Q: What surface does this minibinder cover on its target, a dinitrogenase iron-molybdenum cofactor biosynthesis domain-containing protein from TACK group archaea?

Target: MEKIAIPAKGPEGLDALTFGQPIYAPFFTIVTIEGGEVKEVEVIRNPASALLPYRGPSLASWLKHMGVSVVIAISFPEDVIYSLTSWGIKPVFIVGKRVRELLEAYLSALK

Starting binder: SYEVLVIAPASAEPEEAEDAIRSAARSNRLSRRTERRMLREARRLLREKRAEDPSAVVAVTATVPLN

Predicted complex (target, then binder):
Amino acid sequence: MEKIAIPAKGPEGLDALTFGQPIYAPFFTIVTIEGGEVKEVEVIRNPASALLPYRGPSLASWLKHMGVSVVIAISFPEDVIYSLTSWGIKPVFIVGKRVRELLEAYLSALK
Amino acid sequence: SYEVLVIAPASAEPEEAEDAIRSAARSNRLSRRTERRMLREARRLLREKRAEDPSAVVAVTATVPLN
């Protein structure tokens, strides 16, 4: 079982447009994968977006506390990469517009 | 060290895949030599995979030392 976080512009889950970077995204779509299948989709409001200025290490620790092991986005700032990797969270760069596209490309690459 | 992983569907516009690689290279301070290698590899793989299996994905990687 694996939890994947994908930054999103809105609360539409897999149908949301992805947001360019994780730390400033208004939402995250959190996807639980088991046996290569989507088992759950949860949408949460990004605490960094709601608390300005937000300190970057707090986002990585918060995602880790939720059980997130992978963050998929089209881009990552260097400090976000260091924070995620220091918490054992893998940043994965994937080209796409919608959260579903990023997720499907990731799952396809695992095969 | 850690690995930079950039993934694109074979159907992606080449410009989109190249932009993702340039973004990843900038964010991870990869050398211009490494960036150019990743761009060349991505262009080649997109051409090959699009012809073979347009539903496939292309992945390019680079290793970044942590210091």

A: It covers an exposed strand and the neighboring loops and helices. The binder's first strand pairs with the backbone of target Phe93 and Val95, and its helix lies against their side chains. All structures and outcomes here are computed, not measured.

Q: What about glycine in place of Ala24, which rests on target Phe93 from the binder's helix?

A: The mutant is a poorer predicted binder, with no reliable pose. Glycine probably sacrifices both a methyl contact and helix stability.

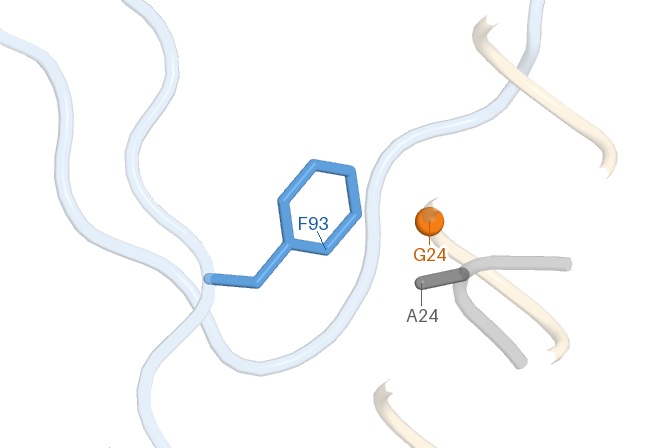
Glycine in place of Ala24 near target Phe93, with old side chains gray, new ones orange and target residues blue. In every panel, a dashed line is a polar contact in that particular model; the discussion ignores those that don't recur across predictions.

Q: Ser27, on that helix, hydrogen-bonds to the backbone of target Phe76. And tyrosine in its place?

A: The calculation disfavors it and cannot place the binder confidently. Tyrosine's hydroxyl probably sits too far out to replace serine's.

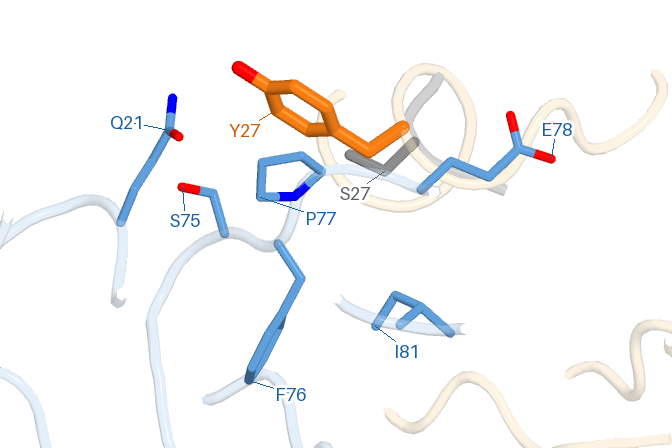
Tyrosine in place of Ser27, near target Phe76, Glu78 and Ile81.

Q: Take glutamine in place of Val4, a strand residue against target Phe93, with glycine in place of helical Ala17, which grazes target Val95.

A: The pair is predicted to weaken binding, and the pose is uncertain. Lost hydrophobic packing or a looser helix could be responsible.

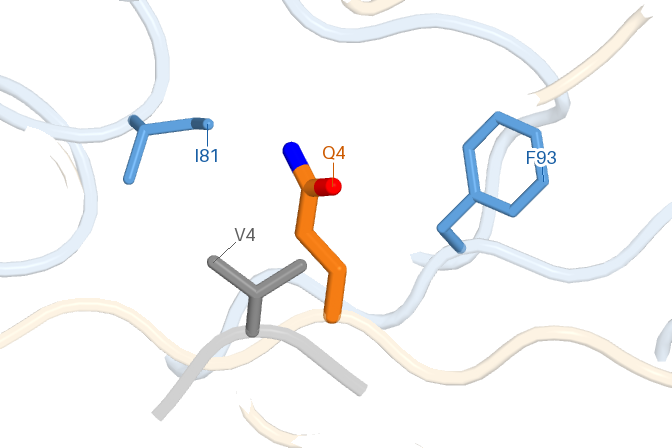
Glutamine in place of Val4, near target Ile81 and Phe93.

Q: Back beside target Phe93, how does arginine in place of Ala24 fare?

A: It is disfavored, with no dependable pose. Arginine may crowd the site; given the glycine result, a small nonpolar group seems to suit it.

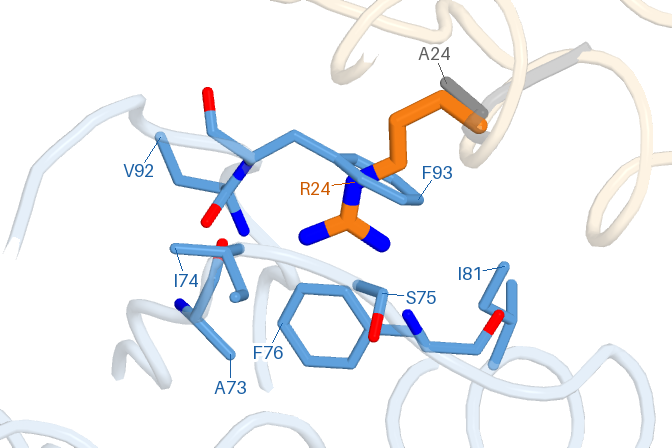
Arginine in place of Ala24, overlaid on the earlier pose near target Phe76, Ile81 and Phe93.

Q: Binder Leu5 touches target Val92 and pairs with the backbone of Phe93. What does arginine in its place do?

A: Predicted binding weakens, and no clear arrangement emerges. A positive charge may be unwelcome beside target Val92 and Lys90.

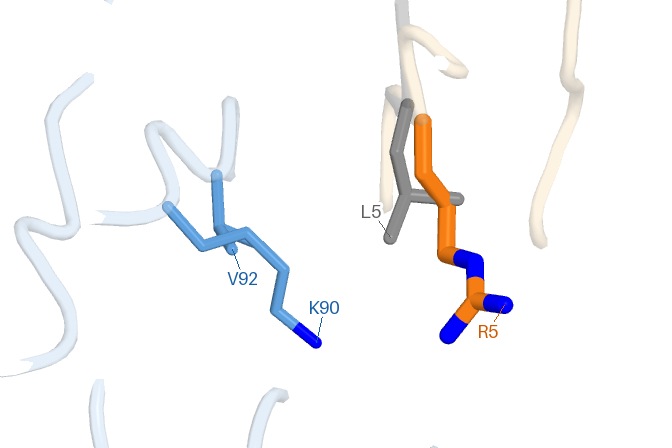
Arginine in place of Leu5, near target Lys90 and Val92.

Q: And glutamate in place of Ala8, which meets target Val95 farther along the strand?

A: This is a poorer predicted binder, so the starting design remains the incumbent. The pose is unresolved, but burying a carboxylate against valine would plausibly be costly.

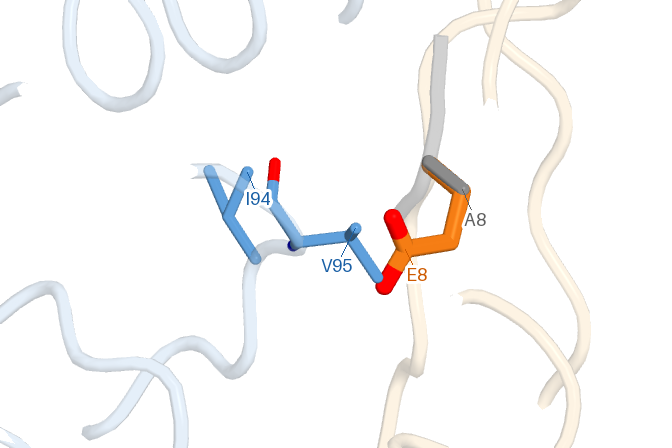
Glutamate in place of Ala8, overlaid on the earlier pose near target Ile94 and Val95.

Q: What about aspartate in place of Glu16, which leans on target Val95 from the helix?

A: The calculation favors it, making it the incumbent. Asp16 only brushes Val95, so the shorter side chain may keep its charge away from that nonpolar surface.

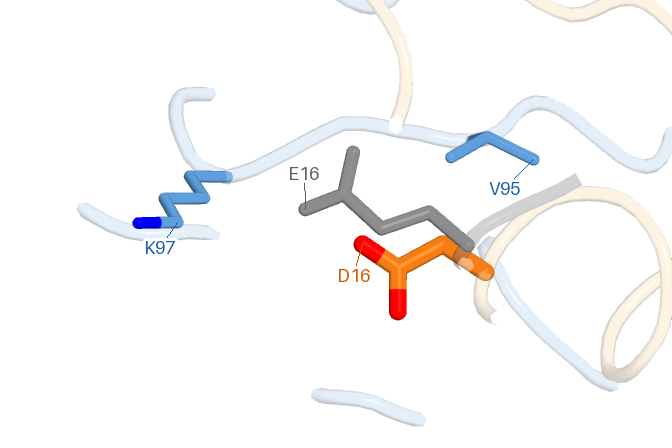
Aspartate in place of Glu16, near target Val95 and Lys97.

Q: On that background, how about serine in place of Ala8, against target Val95?

A: It is predicted to strengthen binding and is kept. Ser8 retains the contact, and binder Ile7 gains one with target Tyr106. Small, neutral serine apparently fits where glutamate does not.

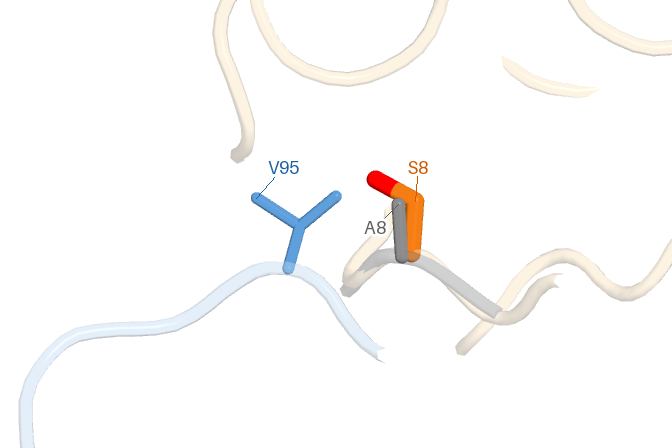
Serine in place of Ala8, beside target Val95.

Q: In the first strand, Tyr2 now touches target Thr85 and Pro91, while Pro9 touches target Val95. What happens with arginine in place of each?

A: This better predicted binder becomes the incumbent. Arg2 keeps only the Thr85 contact. Arg9 lies against target Glu101, hydrogen-bonds to its backbone and forms a salt bridge with Glu104. Those bonds could explain the gain, though neither edit is tested alone.

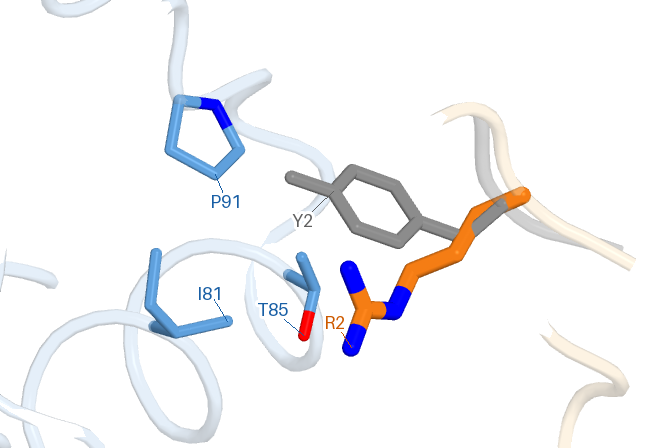
Arginine in place of Tyr2, near target Ile81, Thr85 and Pro91.

Q: Consider arginine in place of Glu3, isoleucine in place of Leu5 and tyrosine in place of Ile7. Glu3 forms a salt bridge with target Lys90. The other two pair with the target strand and touch Val92, with Ile7 also reaching target Ile94, Ala105, Tyr106 and Ala109.

A: Predicted binding weakens greatly, leaving no trustworthy pose. Charge repulsion, altered branching and an oversized ring are all possible causes.

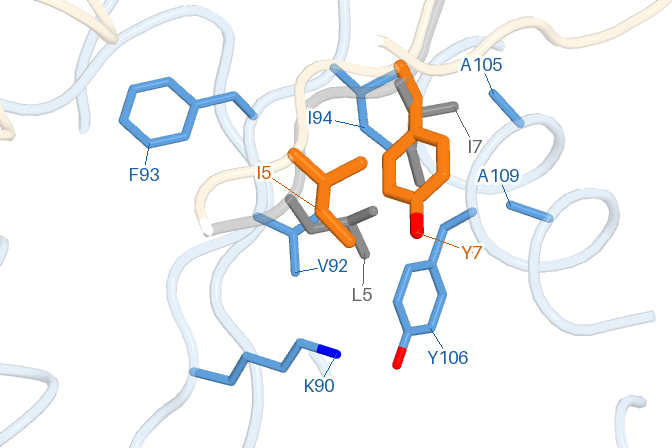
Tyrosine in place of Ile7 and isoleucine in place of Leu5, near target Val92, Ile94 and Tyr106.

Q: What about tyrosine in place of Arg2, asparagine in place of Ala12 and glycine in place of Asn28? Arg2 touches target Thr85, loop residue Ala12 skims target Val95, and helical Asn28 skims target Ile81 and Phe93.

A: The calculation strongly disfavors this mutant. Tyr2 touches Ile81 and Thr85, Asn12 still skims Val95, Gly28 brushes only Ile81, and binder Val4 gains packing against Phe93. These contacts do not explain the drop, though glycine might destabilize the helix.

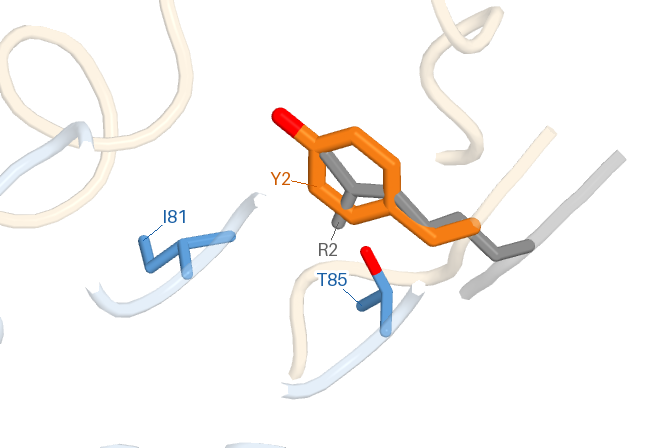
Tyrosine in place of Arg2, near target Ile81 and Thr85.

Q: And glutamate alone in place of Ala12, at the fringe of target Val95?

A: That is favored and carried forward. Glu12 makes fuller contact with Val95, perhaps through its methylene groups while the loop leaves its charge exposed to water.

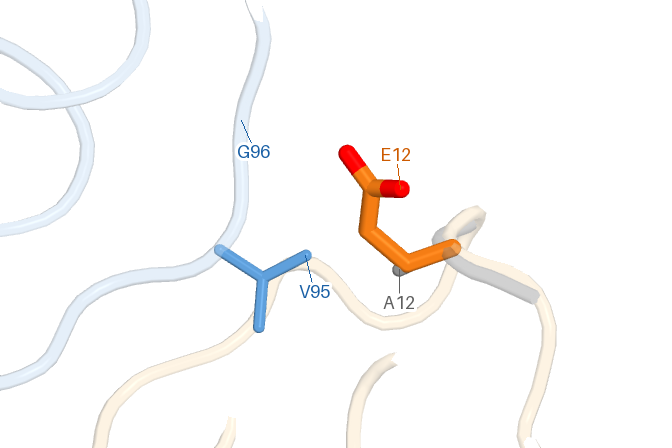
Glutamate in place of Ala12, near target Val95 and Gly96.

Q: How does threonine fare in place of Ser27, the hydrogen-bond partner of target Phe76?

A: It gives a far poorer predicted binder. The bond disappears, Thr27 merely grazes target Phe76, Glu78 and Phe93, and binder Ser8 loses its Val95 contact. The added methyl probably prevents the hydroxyl from lining up.

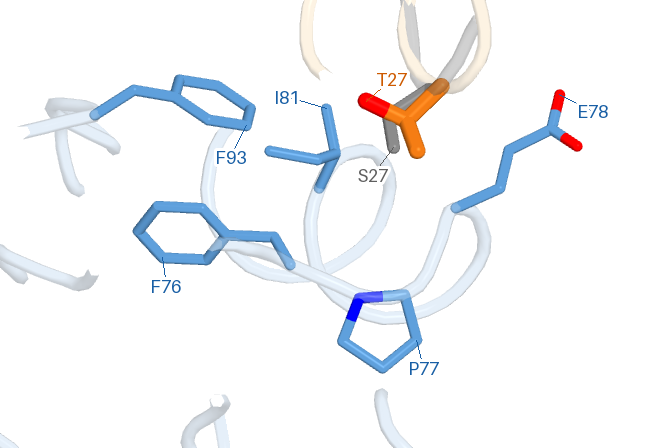
Threonine in place of Ser27, near target Phe76, Glu78 and Phe93.

Q: What of isoleucine in place of that same Ser27, plus histidine in place of Arg9, which bonds to target Glu101 and Glu104?

A: Together they are predicted to weaken binding sharply, with no settled pose. Isoleucine lacks a hydroxyl, and histidine is shorter than arginine and mostly neutral, so both polar attachments may be lost.

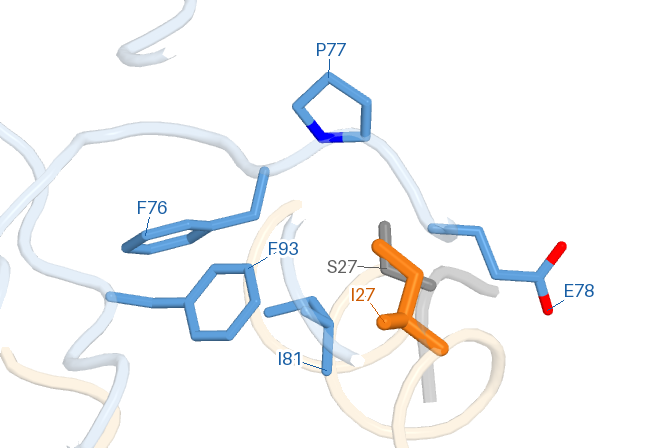
Isoleucine in place of Ser27, near target Phe76, Ile81 and Phe93.

Q: Binder Arg29, in a loop, forms a salt bridge with target Glu78. And glutamate in its place?

A: The edit is disfavored, and the incumbent stays. Glu29 still lies against Glu78, presumably turning attraction into repulsion.

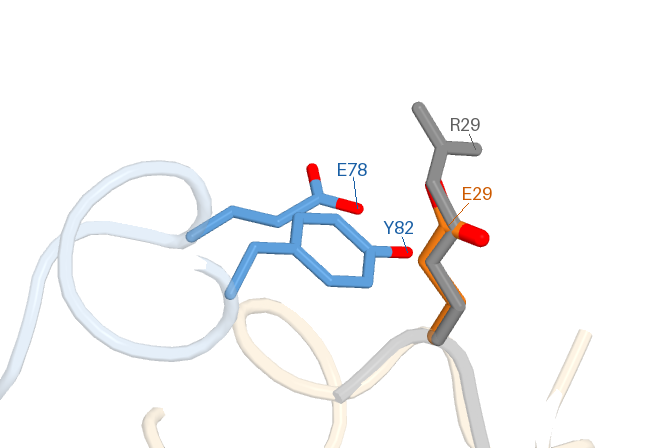
Glutamate in place of Arg29, near target Glu78 and Tyr82.

Q: Take phenylalanine in place of Ala17, valine in place of Ala59 and glycine in place of Ala62. Ala17 grazes target Val95; the others, in the second strand, make no lasting target contact.

A: The mutant is a better predicted binder and becomes the incumbent. Val59 reaches target Ala109, Phe17 still only grazes Val95, and Gly62 makes no steady contact. Binder Val4 gains target Phe93, Leu5 shifts from target Val92 to Lys90, and Ile7 loses target Ala105 and Tyr106. The new hydrophobic packing may help, but no single edit can be credited.

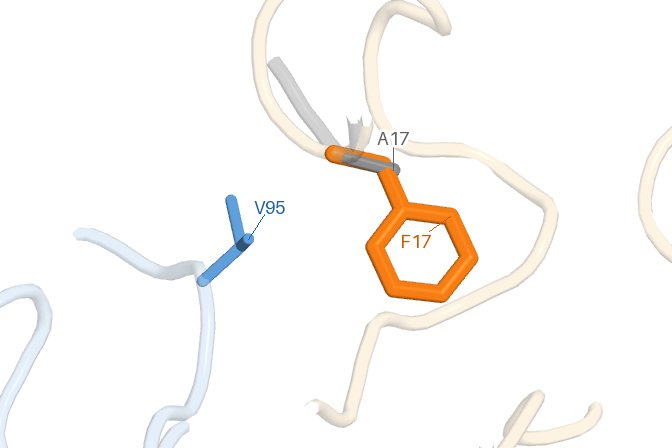
Phenylalanine in place of Ala17, near target Val95.

Q: Which design comes out best overall?

A: That last incumbent, a far better predicted binder than the start. It carries Arg2, Ser8, Arg9, Glu12, Asp16, Phe17, Val59 and Gly62.

Final binder: SREVLVISRASEEPEDFEDAIRSAARSNRLSRRTERRMLREARRLLREKRAEDPSAVVVVTGTVPLN

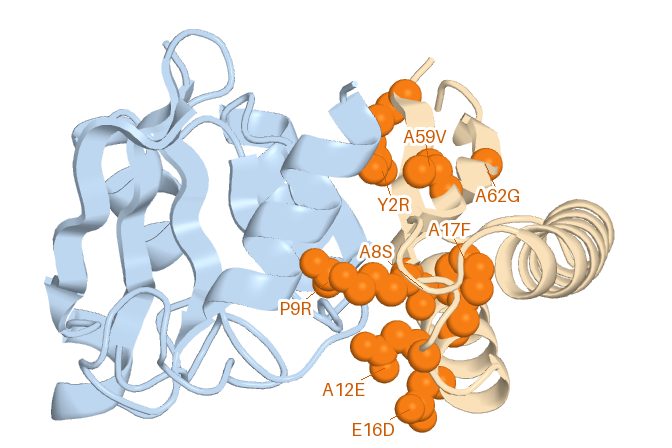
The final complex, with the target pale blue, the binder pale orange and side chains that differ from the start as orange spheres.

Q: So what does this target want from a binder?

A: The predictions favor a strand paired with target Phe93 and Val95 through binder Leu5 and Ile7. Nonpolar side chains surround it: binder Val4, Val6 and Ala24 cover Phe93, while Ile7, Val57 and Val59 meet the target helix around Ala109.

They also favor serine at binder position 27, bonded to the backbone of target Phe76, and arginines at 9 and 29, facing target Glu104 and Glu78, although the support for Arg9 comes from combined edits. Around target Val95, the preferred binder residues are small, neutral Ser8, longer Glu12 and shorter Asp16.

The choices predicted to weaken binding are glycine or arginine at 24, larger side chains at 27, arginine at 5, and glutamate at 8 or 29.